# Fitting a two-helix minibinder to a bacterial archease domain

The site on this bacterial archease domain-containing protein is mostly loop and helix, with hydrophobic side chains set among charges and exposed backbone. A binder has to cover the greasy parts without cutting polar groups off from water and leaving them unpaired. All structures and binding effects here are model predictions, and experiments might disagree.

Target sequence: MTIKKPRYELLDHTADMGMAVNSSGLQELFKQAAAAMLDIILENPPKGKGRKIRVSLEGADLTDLMVRWLGEILYMLQGDGLVVTDIEFEHLTSVSLRAVAQTVPFKPGIHIIRHEIKAVTYHQSLVSQDGTGWKTKIIFDM

Starting binder, 70 residues: DEARRIRRALVRLKDLVYGPIADRYRDRLRALKASGSPEDREAYEALKKEKRAFVNGYYAFVAAVREAIQ

This is the structural model for those sequences.
Amino acid sequence: MTIKKPRYELLDHTADMGMAVNSSGLQELFKQAAAAMLDIILENPPKGKGRKIRVSLEGADLTDLMVRWLGEILYMLQGDGLVVTDIEFEHLTSVSLRAVAQTVPFKPGIHIIRHEIKAVTYHQSLVSQDGTGWKTKIIFDM
Amino acid sequence: DEARRIRRALVRLKDLVYGPIADRYRDRLRALKASGSPEDREAYEALKKEKRAFVNGYYAFVAAVREAIQ
Repeated sequence: MTIKKPRYELLDHTADMGMAVNSSGLQELFKQAAAAMLDIILENPPKGKGRKIRVSLEGADLTDLMVRWLGEILYMLQGDGLVVTDIEFEHLTSVSLRAVAQTVPFKPGIHIIRHEIKAVTYHQSLVSQDGTGWKTKIIFDM
Repeated sequence: DEARRIRRALVRLKDLVYGPIADRYRDRLRALKASGSPEDREAYEALKKEKRAFVNGYYAFVAAVREAIQ
């Protein structure tokens, strides 16, 4: 079985780690950012269907919304023991989102933590658009 | 009520025990990576492996507690 890896660049700063993600669409950017963060955390991120969780978030701008979005995904793992495996957006604007996440339980011994992320930070974090598409840079507290 | 009490204990365990130990691993790894010597590069990789085992042990413990109080 070939496991498809999200496309991202790992940013390795002296103090903390980050990621850079590019996508042609805004919804895809949010999906790819979530997948990239989980790929950083987990050695072999799970796939499959499971419990559906509805996510409804608001933010001051796209950057704030992205940080809150990734924070929610992180909390599902750390707080609820649930790993997000798939995402479908009902809507996504510059200041709000509503999505349905597929989740599976974290299973010790099968799902392996590679890097623990302490928090998704606002530090130098950004969502921007240019002629080639959407970009995000996110810095994690490790 | 008992489940709630246990969940609060897990929060305290994370904040008072797990968190500080994980931070100590992170600080030590950071220092070893900055050094650049061959001995420190080998120590860095060994400590990474040790931290990984510690973190995964913590996640396994929390998962077991969650299942028990479900």

Each design mutates the baseline, the best binder so far.

## Contacts along both helices

The first design puts glutamine in place of Asn56, phenylalanine in place of Tyr59, glutamate in place of Ala60 and lysine in place of Ala68, all on helix 2. Asn56 hydrogen-bonds to the backbone of target Ile113. Tyr59 lies against target Leu77, Phe106 and Ile113 and hydrogen-bonds to Glu116. Ala60 meets target Pro108, while Ala68 has no lasting partner. The set is computed to be strongly unfavorable. No reliable complex emerges, and no single mutation can be blamed.

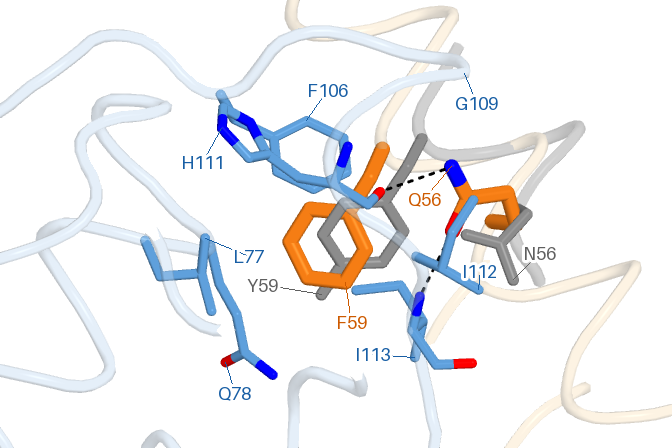
Phenylalanine for Tyr59 and glutamine for Asn56 near target Leu77, Phe106 and Ile113, with old side chains gray, new ones orange and target residues blue. Dashes in these pictures mark polar contacts in a single prediction; the discussion ignores those that don't recur across predictions.

Leucine in place of Glu2, which makes no stable target contact from the start of helix 1, is computed to be neutral. The leucine also stays clear of the interface, and the baseline stands.

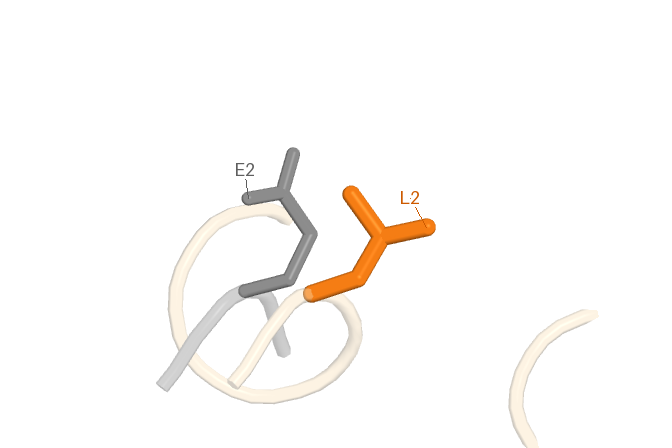
Leucine for Glu2, with no target residue close enough to draw.

Arginine in place of Asp23 reverses a helix 1 charge that pairs with target Lys118. This is computed to be unfavorable. The arginine finds no partner, so the cost probably comes from trading a salt bridge for a like charge.

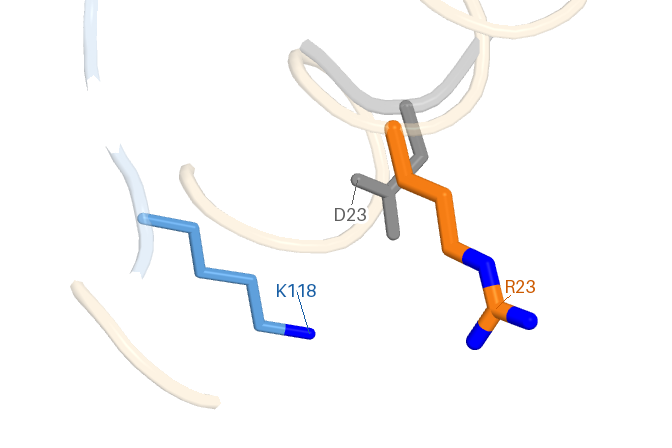
Arginine for Asp23, with target Lys118.

## The surface around target Ile113 and Glu116

Glutamate in place of Tyr59 removes the ring that touches target Leu77, Phe106 and Ile113, along with the hydroxyl bonded to Glu116. The computed effect is strongly unfavorable, and the binder's placement becomes uncertain. A carboxylate is probably costly to bury among hydrophobic groups and beside another acid.

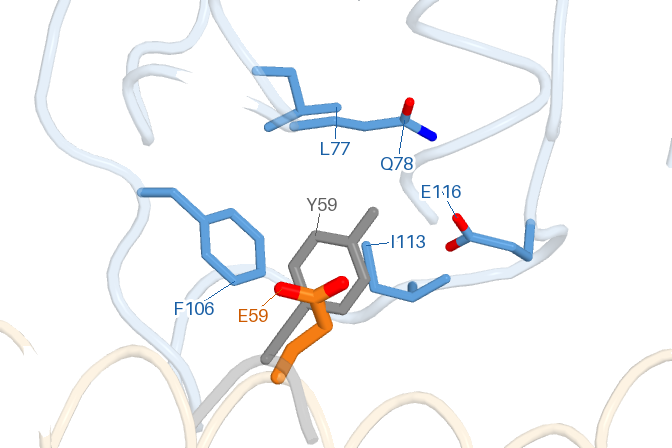
Glutamate for Tyr59, with target Leu77, Phe106, Ile113 and Glu116.

Lysine in place of the same Tyr59 offers that patch and target Glu116 the opposite charge. It is computed to be strongly unfavorable too, again with no dependable binding mode. Since both charges fare badly, the patch appears to need a large, uncharged side chain.

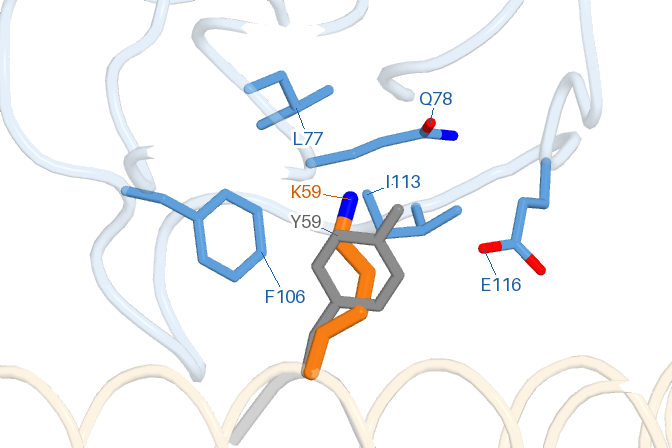
Lysine for Tyr59, laid onto the earlier design's pose, with target Leu77, Phe106, Ile113 and Glu116.

On helix 1, arginine goes in place of Tyr18, which leans on target Glu116 and hydrogen-bonds to it. The result is computed to be strongly unfavorable. Arg18 does form a salt bridge with Glu116 and touches target Gln78, but binder Tyr59 loses target Leu77 and binder Lys33 loses target Asp12. The new ion pair seems to come at the expense of the wider fit.

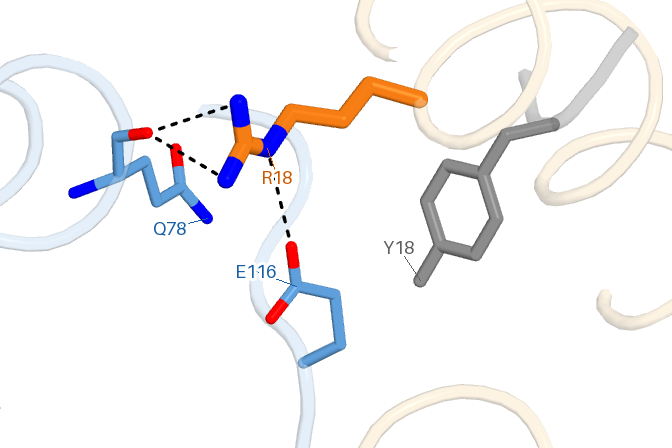
Arginine for Tyr18, the old binder laid onto the new pose, with target Gln78 and Glu116.

## Near target Lys118 and Met142

Binder Arg26 pairs with target Asp141, hydrogen-bonds to the backbone of Met142 and sits near the like charge of Lys118. Lysine in its place is computed to be neutral and is not kept. Lys26 bridges target Asp16 and Asp141 and rests against Met142, suggesting that either long cation can serve.

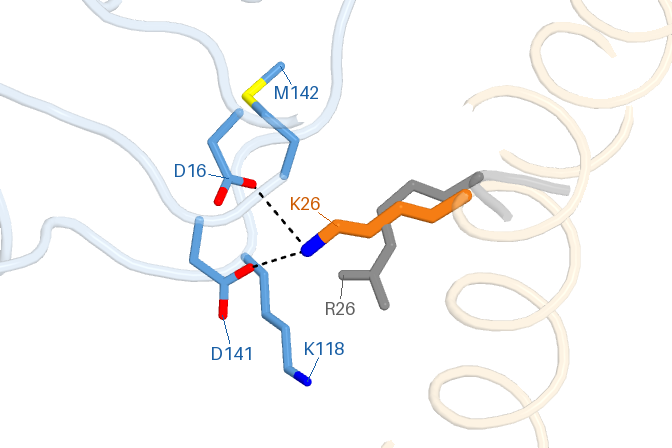
Lysine for Arg26, with target Asp16, Lys118, Asp141 and Met142.

Tyrosine in place of Lys51, a helix 2 residue with no regular target contact, is computed to be favorable, and this design becomes the baseline. The ring only grazes target Glu116 and Met142. Binder Tyr59 now also lies against Glu116, while Arg26 gives up its salt bridge to target Asp141. Snugger packing around Glu116 may be the benefit, though such light contact explains it only partly.

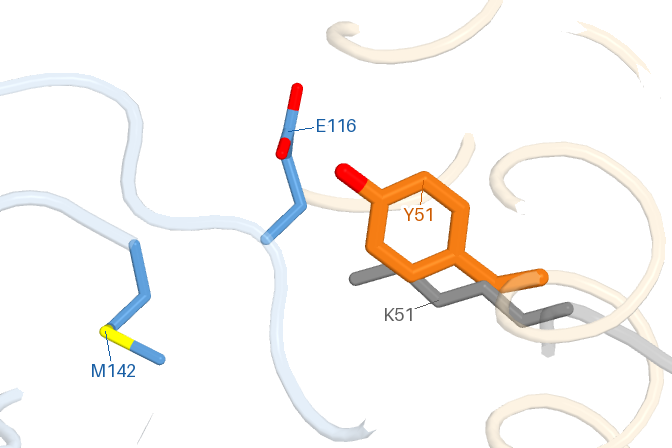
Tyrosine for Lys51, with target Glu116 and Met142.

The next design has glutamate in place of Asp23, lysine in place of Arg26, phenylalanine in place of Tyr51 and glutamate in place of Arg52. In the baseline, these respectively pair with target Lys118, contact Lys118 and Met142, graze Glu116 and Met142, and pair with Glu43. Together the mutations are computed to be strongly unfavorable. Glu23 keeps the salt bridge and Lys26 holds Met142, but Phe51 loses contact and Glu52 only brushes target Arg114. Binder Tyr18 also loses its hydrogen bond to Glu116, so the damage may be spread over several positions.

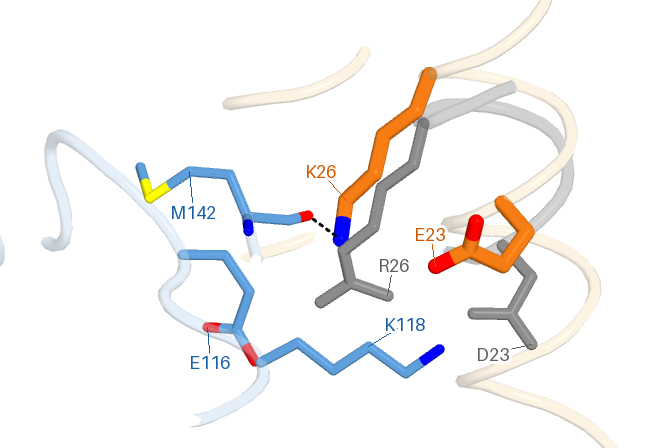
Lysine for Arg26 and glutamate for Asp23, with target Glu116, Lys118 and Met142.

Another design combines glutamate in place of Tyr18, serine in place of Lys33, phenylalanine in place of Tyr51 and threonine in place of Val55. Tyr18, Tyr51 and Val55 surround target Glu116, Val55 also touches Ile113, and Lys33 pairs with target Asp12. The computed outcome is strongly unfavorable, with no trustworthy pose. An acid facing Glu116 is a plausible cause, but it is not tested alone.

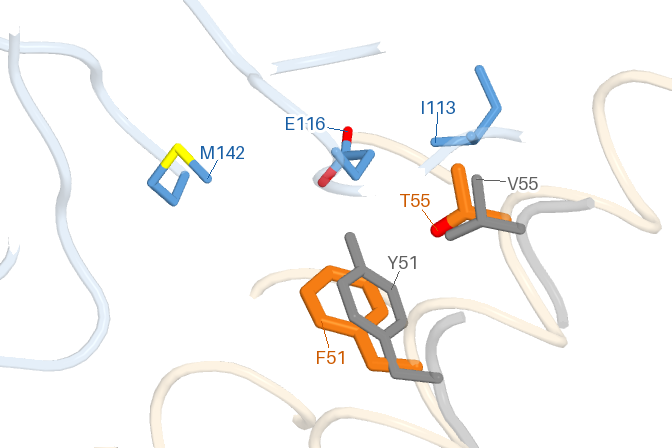
Threonine for Val55 and phenylalanine for Tyr51, with target Ile113, Glu116 and Met142.

## The polar rim and the hydrophobic patch

Methionine goes in place of both Arg30 and Tyr59, and histidine in place of both Arg52 and Arg66. Arg30 and Arg52 currently pair with target Asp141 and Glu43, Tyr59 spans the patch and Glu116, and Arg66 touches target Asp80 and bonds to the Gly79 backbone. This is computed to be unfavorable. His66 preserves the old contacts and His52 bonds to the backbone of target Arg114, but both salt bridges go. Met59 covers the patch yet lets go of Glu116, which may contribute to the loss.

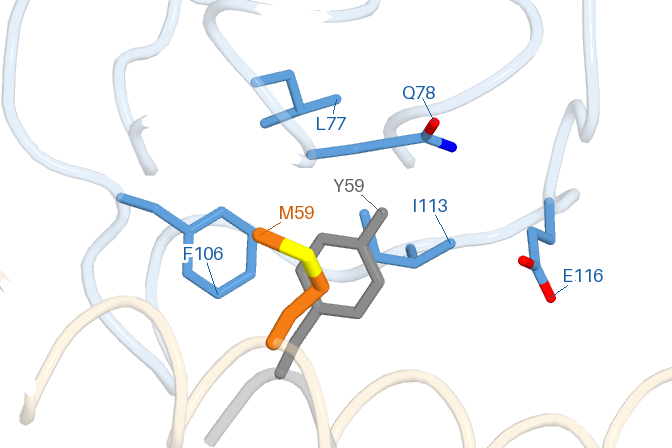
Methionine for Tyr59, with target Leu77, Gln78, Phe106, Ile113 and Glu116.

Lysine alone in place of Arg30, the partner of target Asp141, is computed to be neutral, leaving the baseline unchanged. Lys30 holds no lasting contact, so that salt bridge appears dispensable.

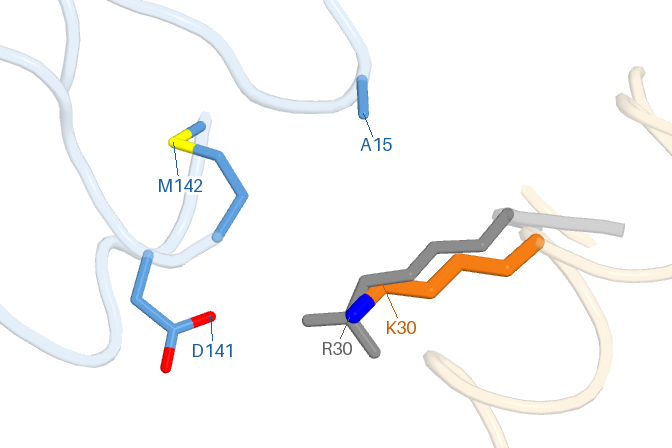
Lysine for Arg30, with target Ala15, Asp141 and Met142.

Arginine in place of Ala22, a helix 1 residue with no stable partner, is likewise computed to be neutral and is set aside. Arg22 forms a salt bridge with target Glu116, and binder Arg30 meets target Ala15. The cost of desolvating and ordering the arginine may cancel its attraction.

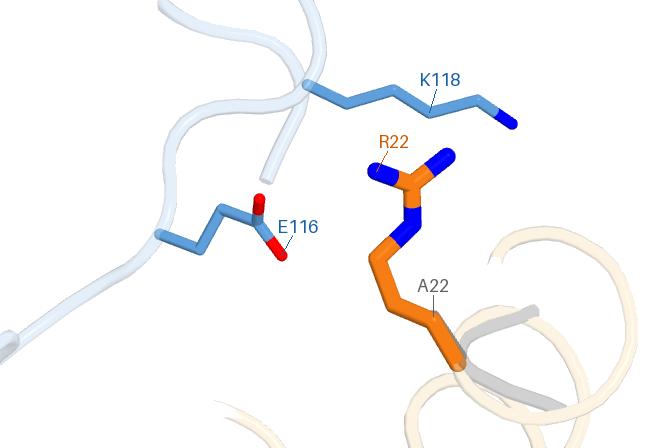
Arginine for Ala22, with target Glu116 and Lys118.

A further design places isoleucine at Ala22, arginine at Lys48, lysine at Tyr51 and methionine at Val55. The first two old residues are out of contact, Tyr51 skims target Glu116 and Met142, and Val55 rests on Ile113 and Glu116. The combination is computed to be strongly unfavorable. Only Met55 among the new residues touches the target, keeping valine's partners, while binder Tyr59 slips off target Leu77. Undoing the helpful Tyr51 probably costs something, and the longer methionine may crowd the fit.

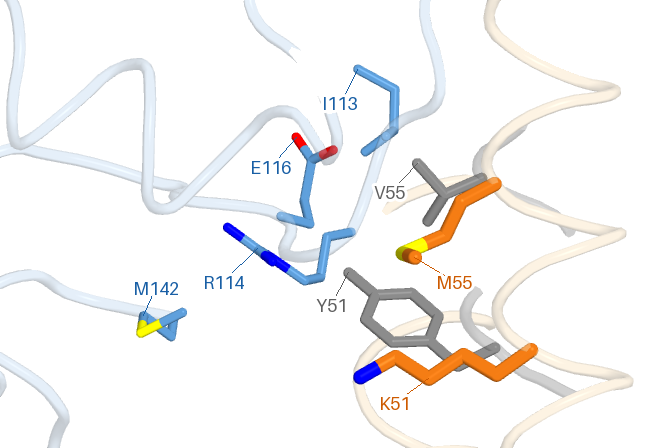
Methionine for Val55 and lysine for Tyr51, with target Ile113, Arg114, Glu116 and Met142.

## Helix 2 and the loop from target Phe106 to Glu116

Here lysine stands in place of Arg30, glutamate in place of Arg52, phenylalanine in place of Tyr59 and glycine in place of Ala60. The arginines pair with target Asp141 and Glu43, Tyr59 covers the patch and bonds to Glu116, and Ala60 meets Pro108. The set is computed to be strongly unfavorable. Lys30 touches target Ala15, Glu52 skims Arg114, and Phe59 keeps the patch but loses Glu116. Gly60 scarcely reaches Pro108, which binder Ala63 also leaves. The missing hydroxyl, the reversed charge and a helix loosened by glycine could all contribute.

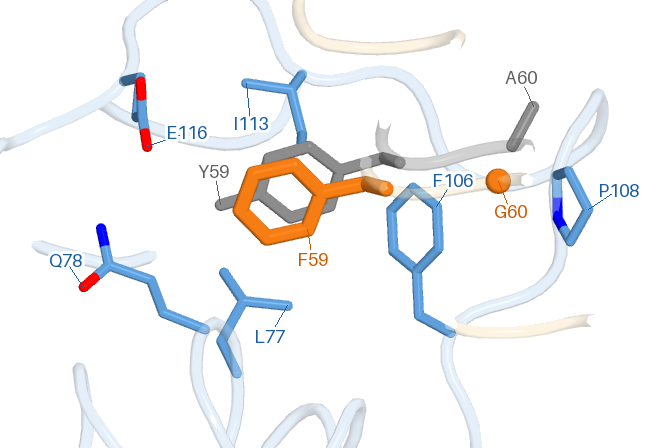
Phenylalanine for Tyr59 and glycine for Ala60, with target Leu77, Phe106, Pro108, Ile113 and Glu116.

Phenylalanine in place of Ala60 enlarges the side chain facing target Pro108. The computed effect is neutral, and the alanine stays. Phe60 reaches target Pro108 and Gly109, and binder Glu67 pairs with target Lys107, but binder Arg52 loses target Glu43. There seems to be room for bulk here, without a net reward.

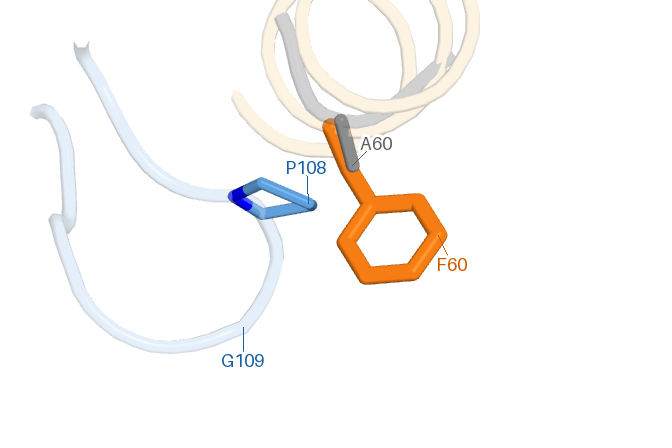
Phenylalanine for Ala60, with target Pro108 and Gly109.

Arginine in place of Asn56, which nestles against target Ile113 and bonds to its backbone, is computed to be strongly unfavorable. The binder has no well-defined position. A short amide probably fits this close approach in a way that a long, charged chain cannot.

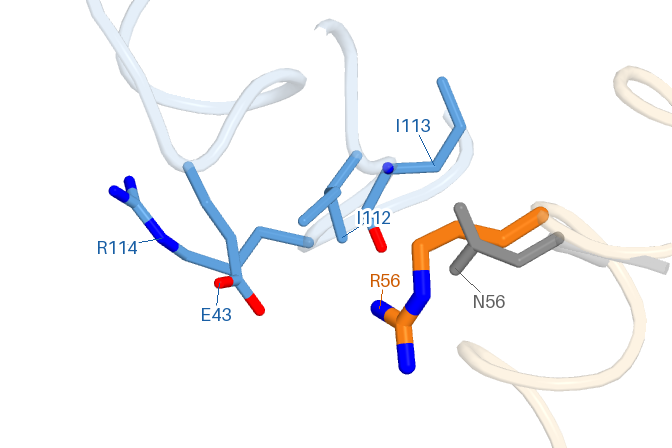
Arginine for Asn56, laid onto the earlier design's pose, with target Glu43, Ile112, Ile113 and Arg114.

Next come arginine in place of Lys33, glutamate in place of Arg52, methionine in place of Tyr59 and leucine in place of Arg66. The old residues respectively engage target Asp12, Glu43, the patch with Glu116, and Gly79 with Asp80. The design is computed to be strongly unfavorable. Arg33 keeps its salt bridge, but Glu52 loses Glu43, Met59 loses Glu116, and Leu66 touches Asp80 without bonding to Gly79. These lost polar links are likely contributors, though they cannot be separated.

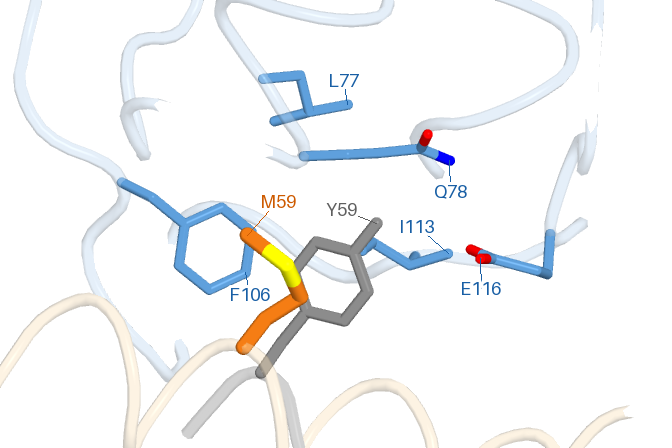
Methionine for Tyr59, with target Leu77, Gln78, Phe106, Ile113 and Glu116.

Alanine in place of Val11 and arginine in place of Lys14, two helix 1 residues without stable contacts, join lysine in place of Arg30 and isoleucine in place of Arg52, the partners of target Asp141 and Glu43. This is computed to be favorable and becomes the baseline. Ala11 and Lys30 stay out of contact, Arg14 brushes target Tyr75, Gln78 and Gly79, and Ile52 settles against target Arg114. Nonpolar packing there may outweigh an exposed salt bridge. Lys30 is neutral alone, but the other mutations are never isolated.

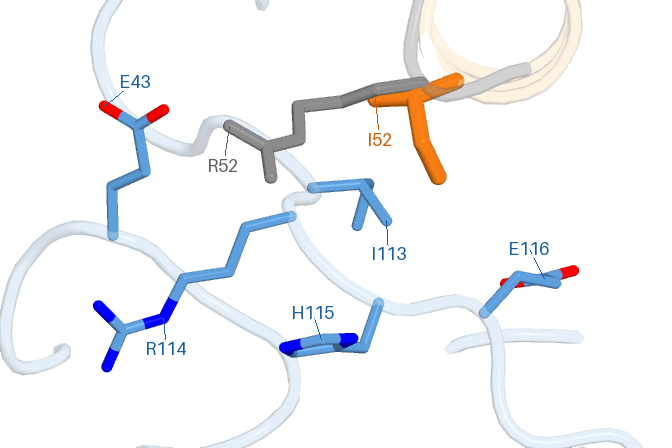
Isoleucine for Arg52, with target Glu43, Ile113, Arg114, His115 and Glu116.

## What this target wants from a binder

The best design carries Ala11, Arg14, Lys30, Tyr51 and Ile52. It is computed to be far more favorable than the start, with a confidently predicted interface.

Final binder: DEARRIRRALARLRDLVYGPIADRYRDRLKALKASGSPEDREAYEALKKEYIAFVNGYYAFVAAVREAIQ

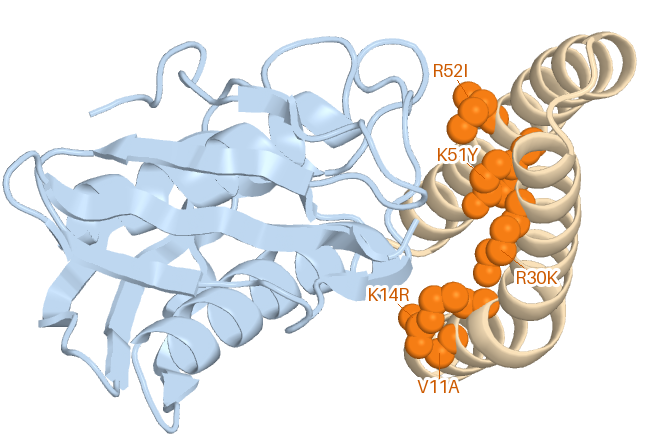
The whole final complex, target pale blue and binder pale orange, with side chains that differ from the start as orange spheres.

The predictions favor a binder built around Tyr59, its ring on target Leu77, Phe106 and Ile113 and its hydroxyl on Glu116. They favor a short amide at binder position 56 for the Ile113 backbone, tyrosines at 18 and 51 beside Glu116, and an acid at 23 for target Lys118.

The evidence is softer for compact hydrophobic side chains at binder positions 52 and 55 and a hydrogen-bond donor at 66, since these change only in combinations. Position 26 accepts arginine or lysine, and 60 accepts alanine or phenylalanine.

The predictions argue against a charge at 59 and against arginine at 18, 23 or 56. Every design with glutamate at 52 also fares poorly, though always alongside other mutations. Adding a salt bridge brings no assured gain in predicted binding, and the Asp141 bridge at the rim can be spared.